Tuning a nanobody against a DUF1854 protein

The target was a DUF1854 domain-containing protein from Bacillota, with this sequence: MKVPYIQGDNAKIERADLTHVNVTMYDGRKFENVQPRRLFPISGLRKYITLLDSEEKEVAIIRNLDTLMEDSKNAVDQCLNQYYLVPKIIRLYEIKEISGNINMHVLTDKGERKFEIWHRYNDIKIIHGTRMLFRDTADNRYEIEDIDKLDKVSRTKLATFI

The binder, a nanobody, started as: QVQLQESGGGLVQAGGSLRLSCAASGSISSLTAIGWYRQAPGKLRELVAAIFRSGLTDYADSVKGRFTISRDNAKNTVYLQMNSLKAEDTAVYYCNAERVTKWRDLDYWGQGTQVTVSS

The two are predicted to dock like this:
Amino acid sequence: MKVPYIQGDNAKIERADLTHVNVTMYDGRKFENVQPRRLFPISGLRKYITLLDSEEKEVAIIRNLDTLMEDSKNAVDQCLNQYYLVPKIIRLYEIKEISGNINMHVLTDKGERKFEIWHRYNDIKIIHGTRMLFRDTADNRYEIEDIDKLDKVSRTKLATFI
Amino acid sequence: QVQLQESGGGLVQAGGSLRLSCAASGSISSLTAIGWYRQAPGKLRELVAAIFRSGLTDYADSVKGRFTISRDNAKNTVYLQMNSLKAEDTAVYYCNAERVTKWRDLDYWGQGTQVTVSS
């Protein structure tokens, strides 16, 4: 079946968690636990929002967020806002394994954060050798922009785990 | 890493046609969306055509019915067929690609190709 456009009132969208929604198309199709993500942000932040499943497959495209019914628009906006607010880690105070989870205490450009990471290999990504992305158990995102620009103490602590 | 290179621009008379090509250095089948932007002197860059991994397409109102975006995954190339060209279509045209993953958005840009429509 062809991937649908969502526009106007052809779907109901409800928040499932911090960054995911459930979609019920009025034609009966359902998409559960899908993640809204922006496409083409230079043309604006409100057009062409893709909805991705857990395998990163596009299941629907919101053509223009502002055409949705208010509750559906708010659900998507909340998920987009949560996803795109990504703190930059400036300093790593502590990283340790407790009961199988990685616990991190960091200073970010948005303040201090303490969080847990469940799957070391699934929830920590190194990009282009120097950039790291982290996802905590509550689905919040954190970024190290450049490992090589961290202070020496932070780099040493990070290297012990990865 | 994907590198994009546009070609097919040039000078054409109003009412004429051009086909722009955007060749990718890597597979385009994994890209979430590919689009053509244009920028005229003194104006903001605007999205004129988009094609999504699903095969859906969309167009700016100013080009709808005249422009067609298409893709050939085997050739790693996206095309913009531009018909019934107007002086207002004069701009540098840029190919843009987005790859959206669980973790982040990656975007790639070509260097642009000039389209000039004489009246």

The site combined a hydrophobic target loop (L39, F40, P41, I42), nearby Y48, charged residues such as R37, E56, E58 and R63, and a strand surface around K125 and L133. Numbering is sequential along each chain, not an antibody scheme. All structures were computer models, and binding effects were predicted from them rather than measured. Each variant was built on the current lead, initially the starting design.

The first variant changed F to Y at position 52 and D to R at position 58. In the binder's CDR2, F52 had rested against target L39, F40, Y48 and I61, while D58 bonded to target Y48 and R63. The model suggested that the pair severely hindered recognition. No reliable pose emerged, though an arginine facing R63 plausibly turned attraction into repulsion.

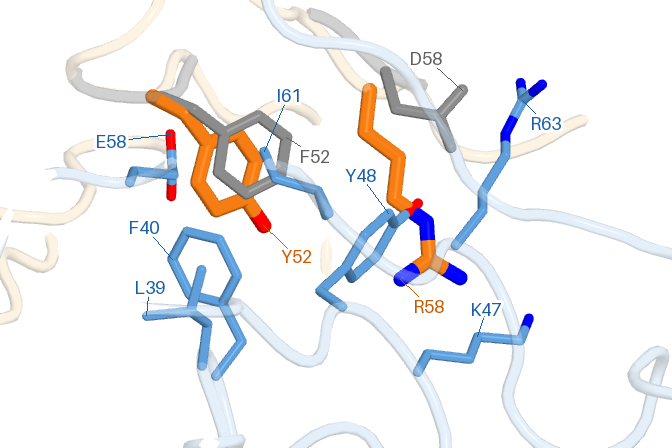
Binder Y52 and R58 overlaid on the earlier pose near target F40, Y48 and R63, with old side chains gray, new ones orange and target residues blue. Only one of the repeated predictions is pictured each time, with dashes for its possible hydrogen bonds; a bond that most other predictions lack is treated as absent in the text.

Next came T to I at position 101 and D to S at position 105, in CDR3. T101's backbone had bonded to target R37, and D105's side chain to target R37 and Y84. The predicted effect was lower affinity. I101 kept the backbone bond, but S105 merely grazed target R38, so the lost salt bridge to R37 was the likelier cause.

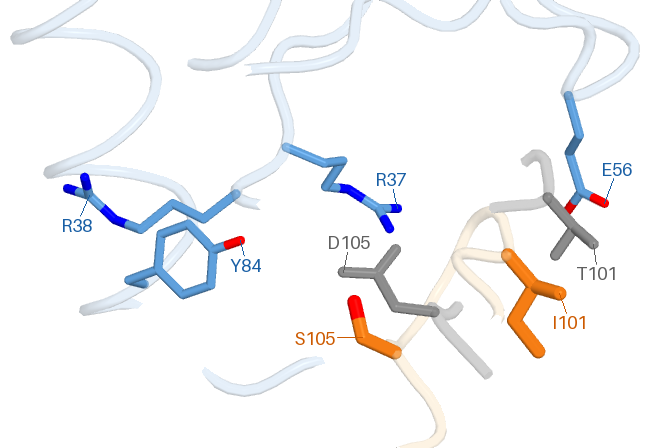
Binder I101 and S105 with target R37, R38, E56 and Y84.

The third variant combined A to V at position 33, L to F at position 56 and D to E at position 58. A33 had touched target L39 and F40, L56 target V3 and Y5, and D58 target Y48 and R63. It was expected to lose much of its affinity. It could not be placed confidently; three larger side chains may have crowded the interface.

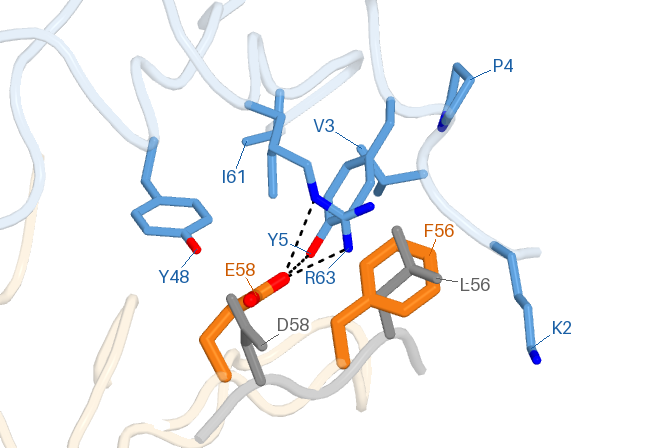
Binder F56 and E58 with target V3, Y5, Y48 and R63.

T to S at position 32 came with N to L at position 96. T32 had leaned on target L39, while N96 scarcely reached target F40. The model suggested enhanced recognition, and this became the current lead. S32 made only light contact, but L96 settled against F40 and binder E98 gained a bond to F40's backbone. Leucine probably suited that aromatic neighbor better than polar asparagine, though neither substitution was tested alone.

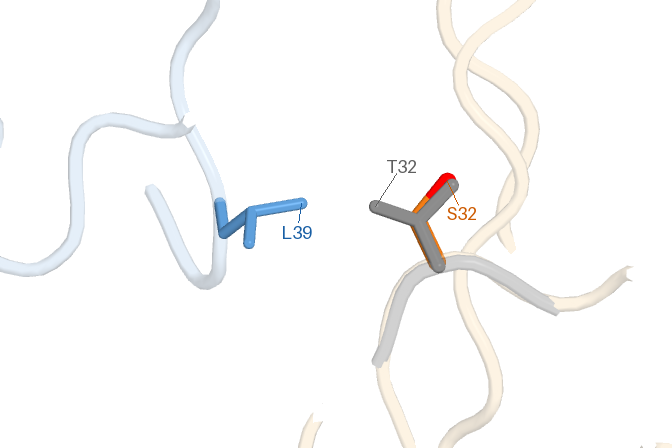
T to S at position 32 beside target L39, with the old binder overlaid on the new pose.

S to G at position 32 and R to K at position 104 altered light contacts, with target L39 and E58 and with target R37 and Y83, respectively. Together they sharply lowered predicted affinity. No dependable pose resulted, and such faint contacts did not explain the drop.

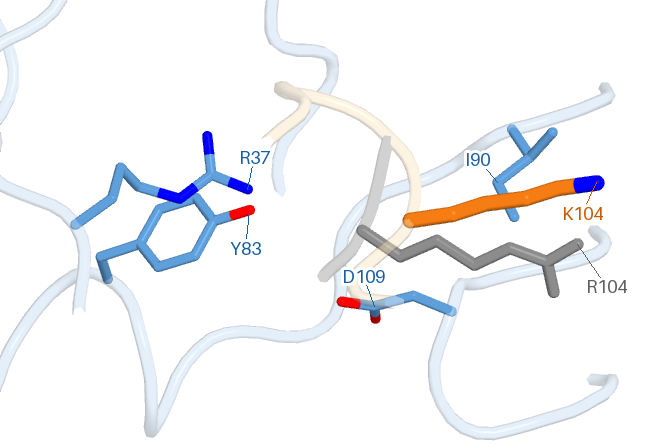
Binder K104 overlaid on the earlier pose near target R37 and Y83.

F to M at position 52 and D to N at position 58 revisited the ring beside target F40 and Y48 and the acid paired with target R63. This variant was predicted to lose affinity heavily. Its placement was uncertain, but it plausibly missed the aromatic packing, the negative charge or both.

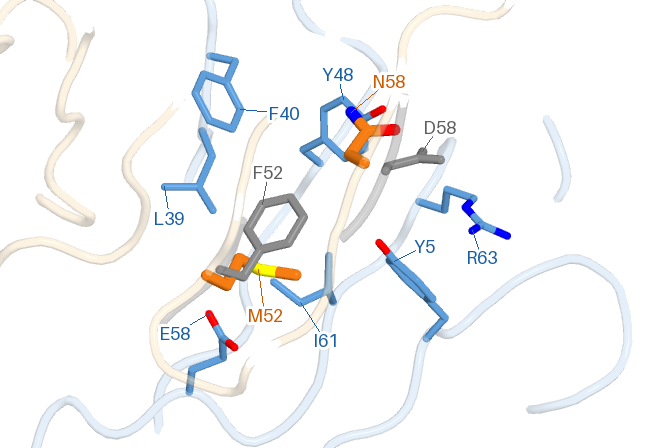
Binder M52 and N58 overlaid on the earlier pose near target F40, Y48 and R63.

The seventh variant carried I to T at position 28, I to V at position 34 and R to Y at position 104. I28 had no lasting contact, I34 brushed target F40, and R104 brushed target R37 and Y83. The model suggested greatly hindered recognition. In a shifted pose, Y104 lay against target R38, P41, L45 and Y84, while binder E98 and T101 lost their bonds to target F40 and R37. The shift apparently cost more than it offered.

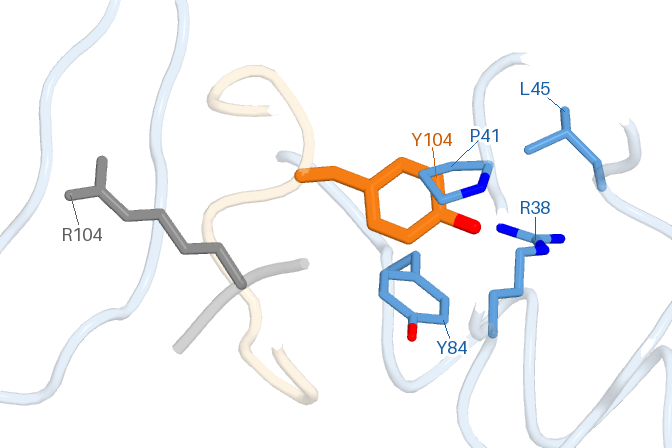
R to Y at position 104 among target R38, P41, L45 and Y84, in the new pose.

E to D at position 98 accompanied W to R at position 103. E98 had contacted target L39 and F40, and W103, in this lead, target E145 and K149. The computed effect was lower affinity. D98 preserved its contacts, whereas R103 made only a backbone bond to target Y83, suggesting that tryptophan's packing was missed.

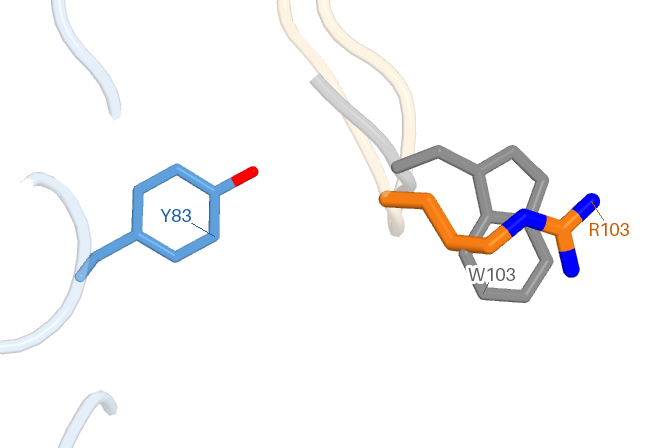
W to R at position 103 beside target Y83, in the new pose.

Next were S to H at position 54 and T to E at position 101. Binder S54 had touched target V3 and bonded to target E58, and T101's backbone had held target R37. A large loss of affinity was predicted. There was no trustworthy pose, but histidine may have been too bulky, or glutamate repelled by target E56.

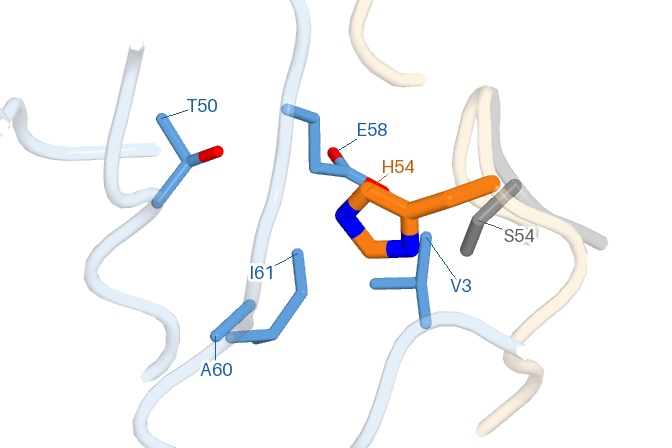
Binder H54 overlaid on the earlier pose near target V3 and E58.

The tenth variant joined I to T at position 28, E to R at position 98 and R to Y at position 104. Of the old residues, only E98 had firm contacts, with target L39 and F40. The model suggested enhanced recognition, and all three entered the current lead. The pose shifted: R98 bonded to the backbone of target R38 and L39, while Y104 met target K125 and L133 and bonded through its backbone to target R37 and Y83. T28 made no lasting contact. Since the other two substitutions had appeared in the seventh variant, R98's reach toward backbone carbonyls probably mattered, although that variant also carried V34.

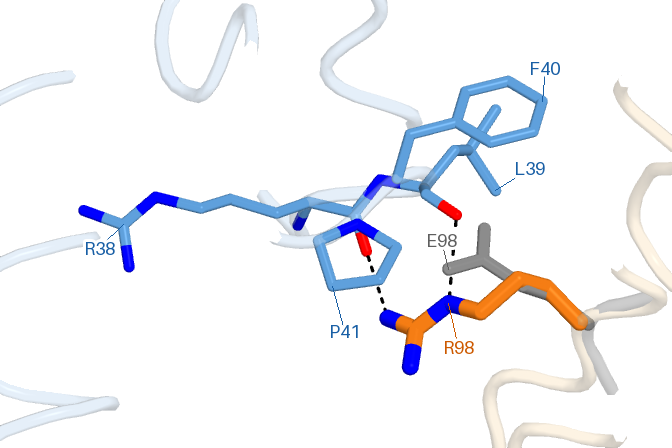
E to R at position 98 beside target R38, L39, F40 and P41, in the new pose.

Then came A to G at position 50, R to P at position 98 and K to R at position 102. A50 had touched target F40, R98 target R38, L39 and P41, and K102 target R37, S54 and E56. These substitutions greatly lowered predicted affinity. The pose moved, G50 left F40, P98 could not donate hydrogen bonds, and R102 sat near the like charge of target R141. Any of these could have contributed.

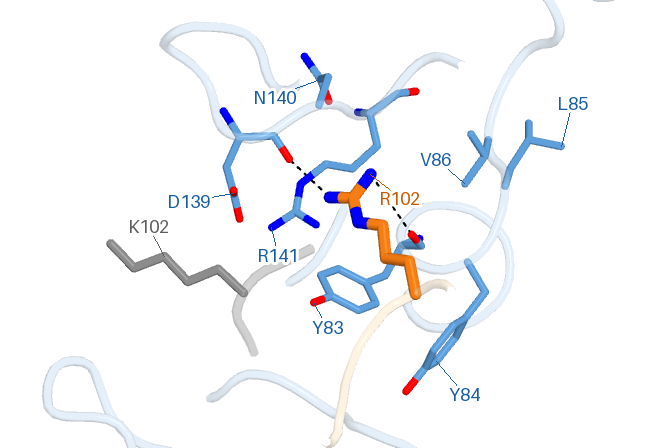
K to R at position 102 near target Y83, D139 and R141, in the new pose.

R to P at position 53 was paired with L to K at position 96. R53 had formed a salt bridge with target E58, and L96 had covered target F40 and P41. The variant was expected to lose affinity. P53 hardly reached E58 and K96 bonded to the backbone of target L39, probably a poor trade for an ion pair and hydrophobic packing.

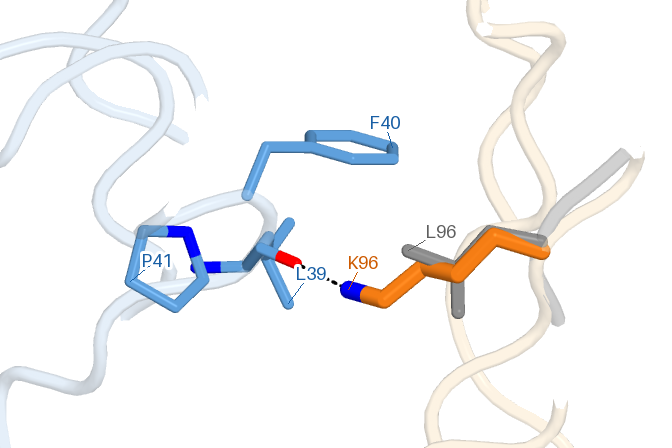
L to K at position 96 beside target L39, F40 and P41.

R to L at position 53 and W to Y at position 103 followed. R53 had paired with target E58, while W103 now spread across target D123, K125, L133, F134, R135 and R141. The model suggested strongly hindered recognition. L53 made no stable contact, and Y103 packed only against R135, although it bonded to that residue and target Y83. Both lost charge and reduced coverage likely counted.

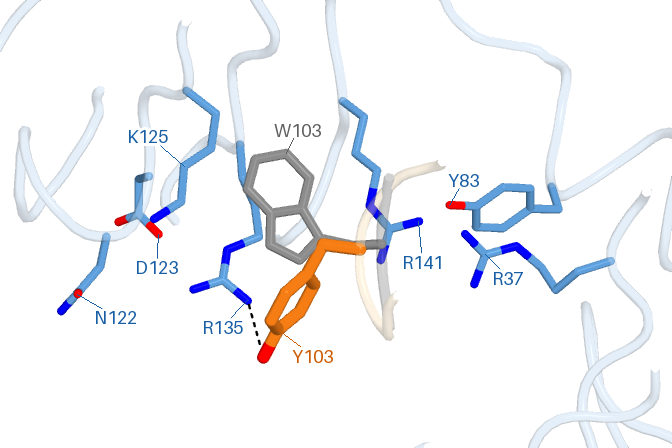
W to Y at position 103 near target Y83, K125, R135 and R141.

Another variant changed Y to W at position 59, which skimmed target Y48, and W to F at position 103, on that same broad surface. The effect was lower computed affinity. W59 still only skimmed Y48. F103 kept tryptophan's packing partners but lost its backbone bond to target R141, and binder Y104 lost its bond to target Y83. The smaller ring may have seated the loop differently.

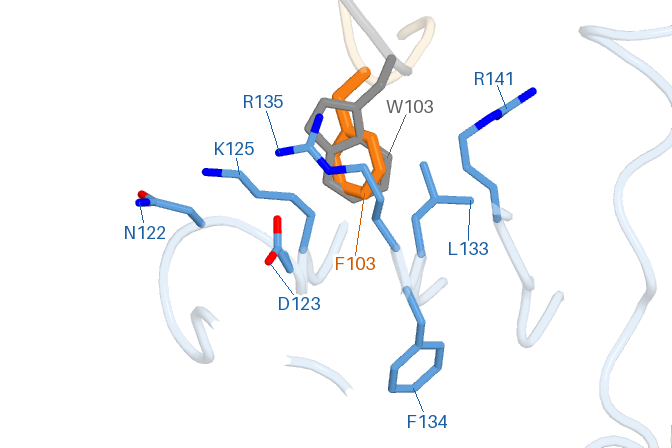
W to F at position 103 near target K125, L133, R135 and R141.

S to V at position 29 came with T to R at position 101. S29 had no regular partner, and T101 offered only its backbone bond to target R37. The variant was predicted to gain affinity and became the current lead. V29 stayed out of contact, while R101 kept the bond and added packing and a salt bridge with target E56, the likely source of the gain.

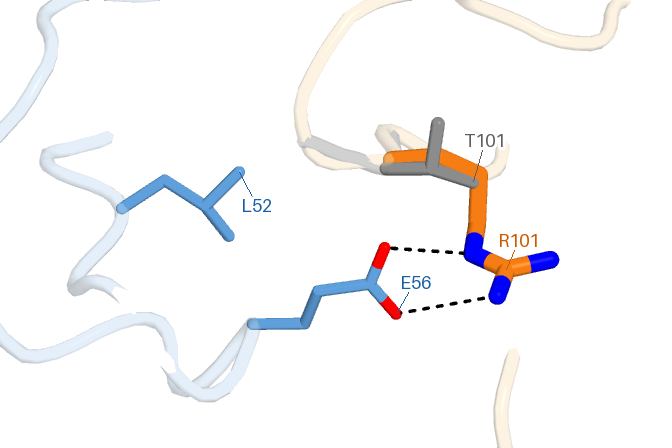
T to R at position 101 beside target L52 and E56.

L to I at position 96, R to W at position 98 and W to S at position 103 changed residues touching target F40 and P41, target R38 and L39, and the surface around target L133, respectively. The model suggested severely hindered recognition. Without a convincing pose, lost arginine bonds and tryptophan packing remained only possible explanations.

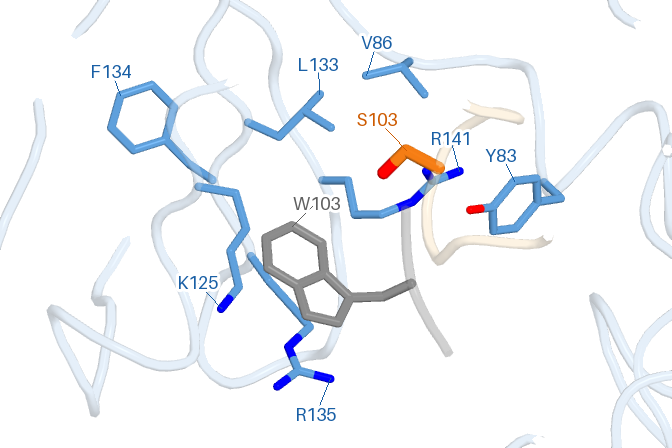
Binder S103 overlaid on the earlier pose near target K125, L133 and R141.

The best design was therefore the fifteenth variant, carrying T28, V29, S32, L96, R98, R101 and Y104. It had a confidently modelled interface and was predicted to bind far better than the start: QVQLQESGGGLVQAGGSLRLSCAASGSTVSLSAIGWYRQAPGKLRELVAAIFRSGLTDYADSVKGRFTISRDNAKNTVYLQMNSLKAEDTAVYYCLARRVRKWYDLDYWGQGTQVTVSS

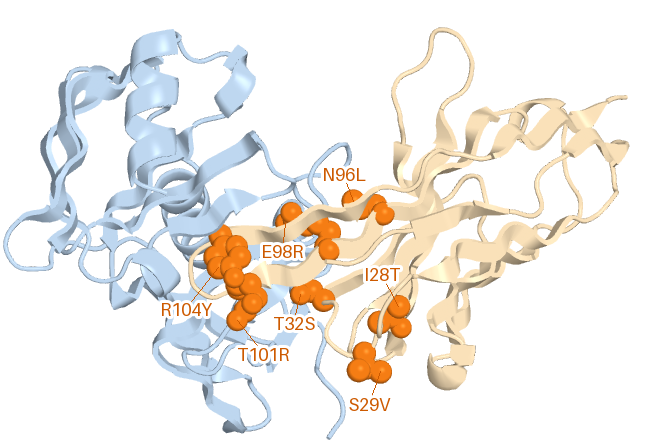
The final complex, with the target pale blue, the binder pale orange and substituted side chains as orange spheres.

The predictions favored a hydrophobic cradle for the target's F40 loop, built from binder Y37, L47, F52 and L96 with small alanines at positions 33 and 50. They favored tryptophan at position 103 on the strand surface, and arginine at position 98 reaching the target backbone, alongside Y104. They also favored matched charges: binder D58 and D105 opposite target R63 and R37, and binder R53 and R101 opposite target E58 and E56. Combinations that broke those pairs, enlarged CDR2 contact residues, put a charge at position 96 or replaced W103 were disfavored, although no substitution was tested alone.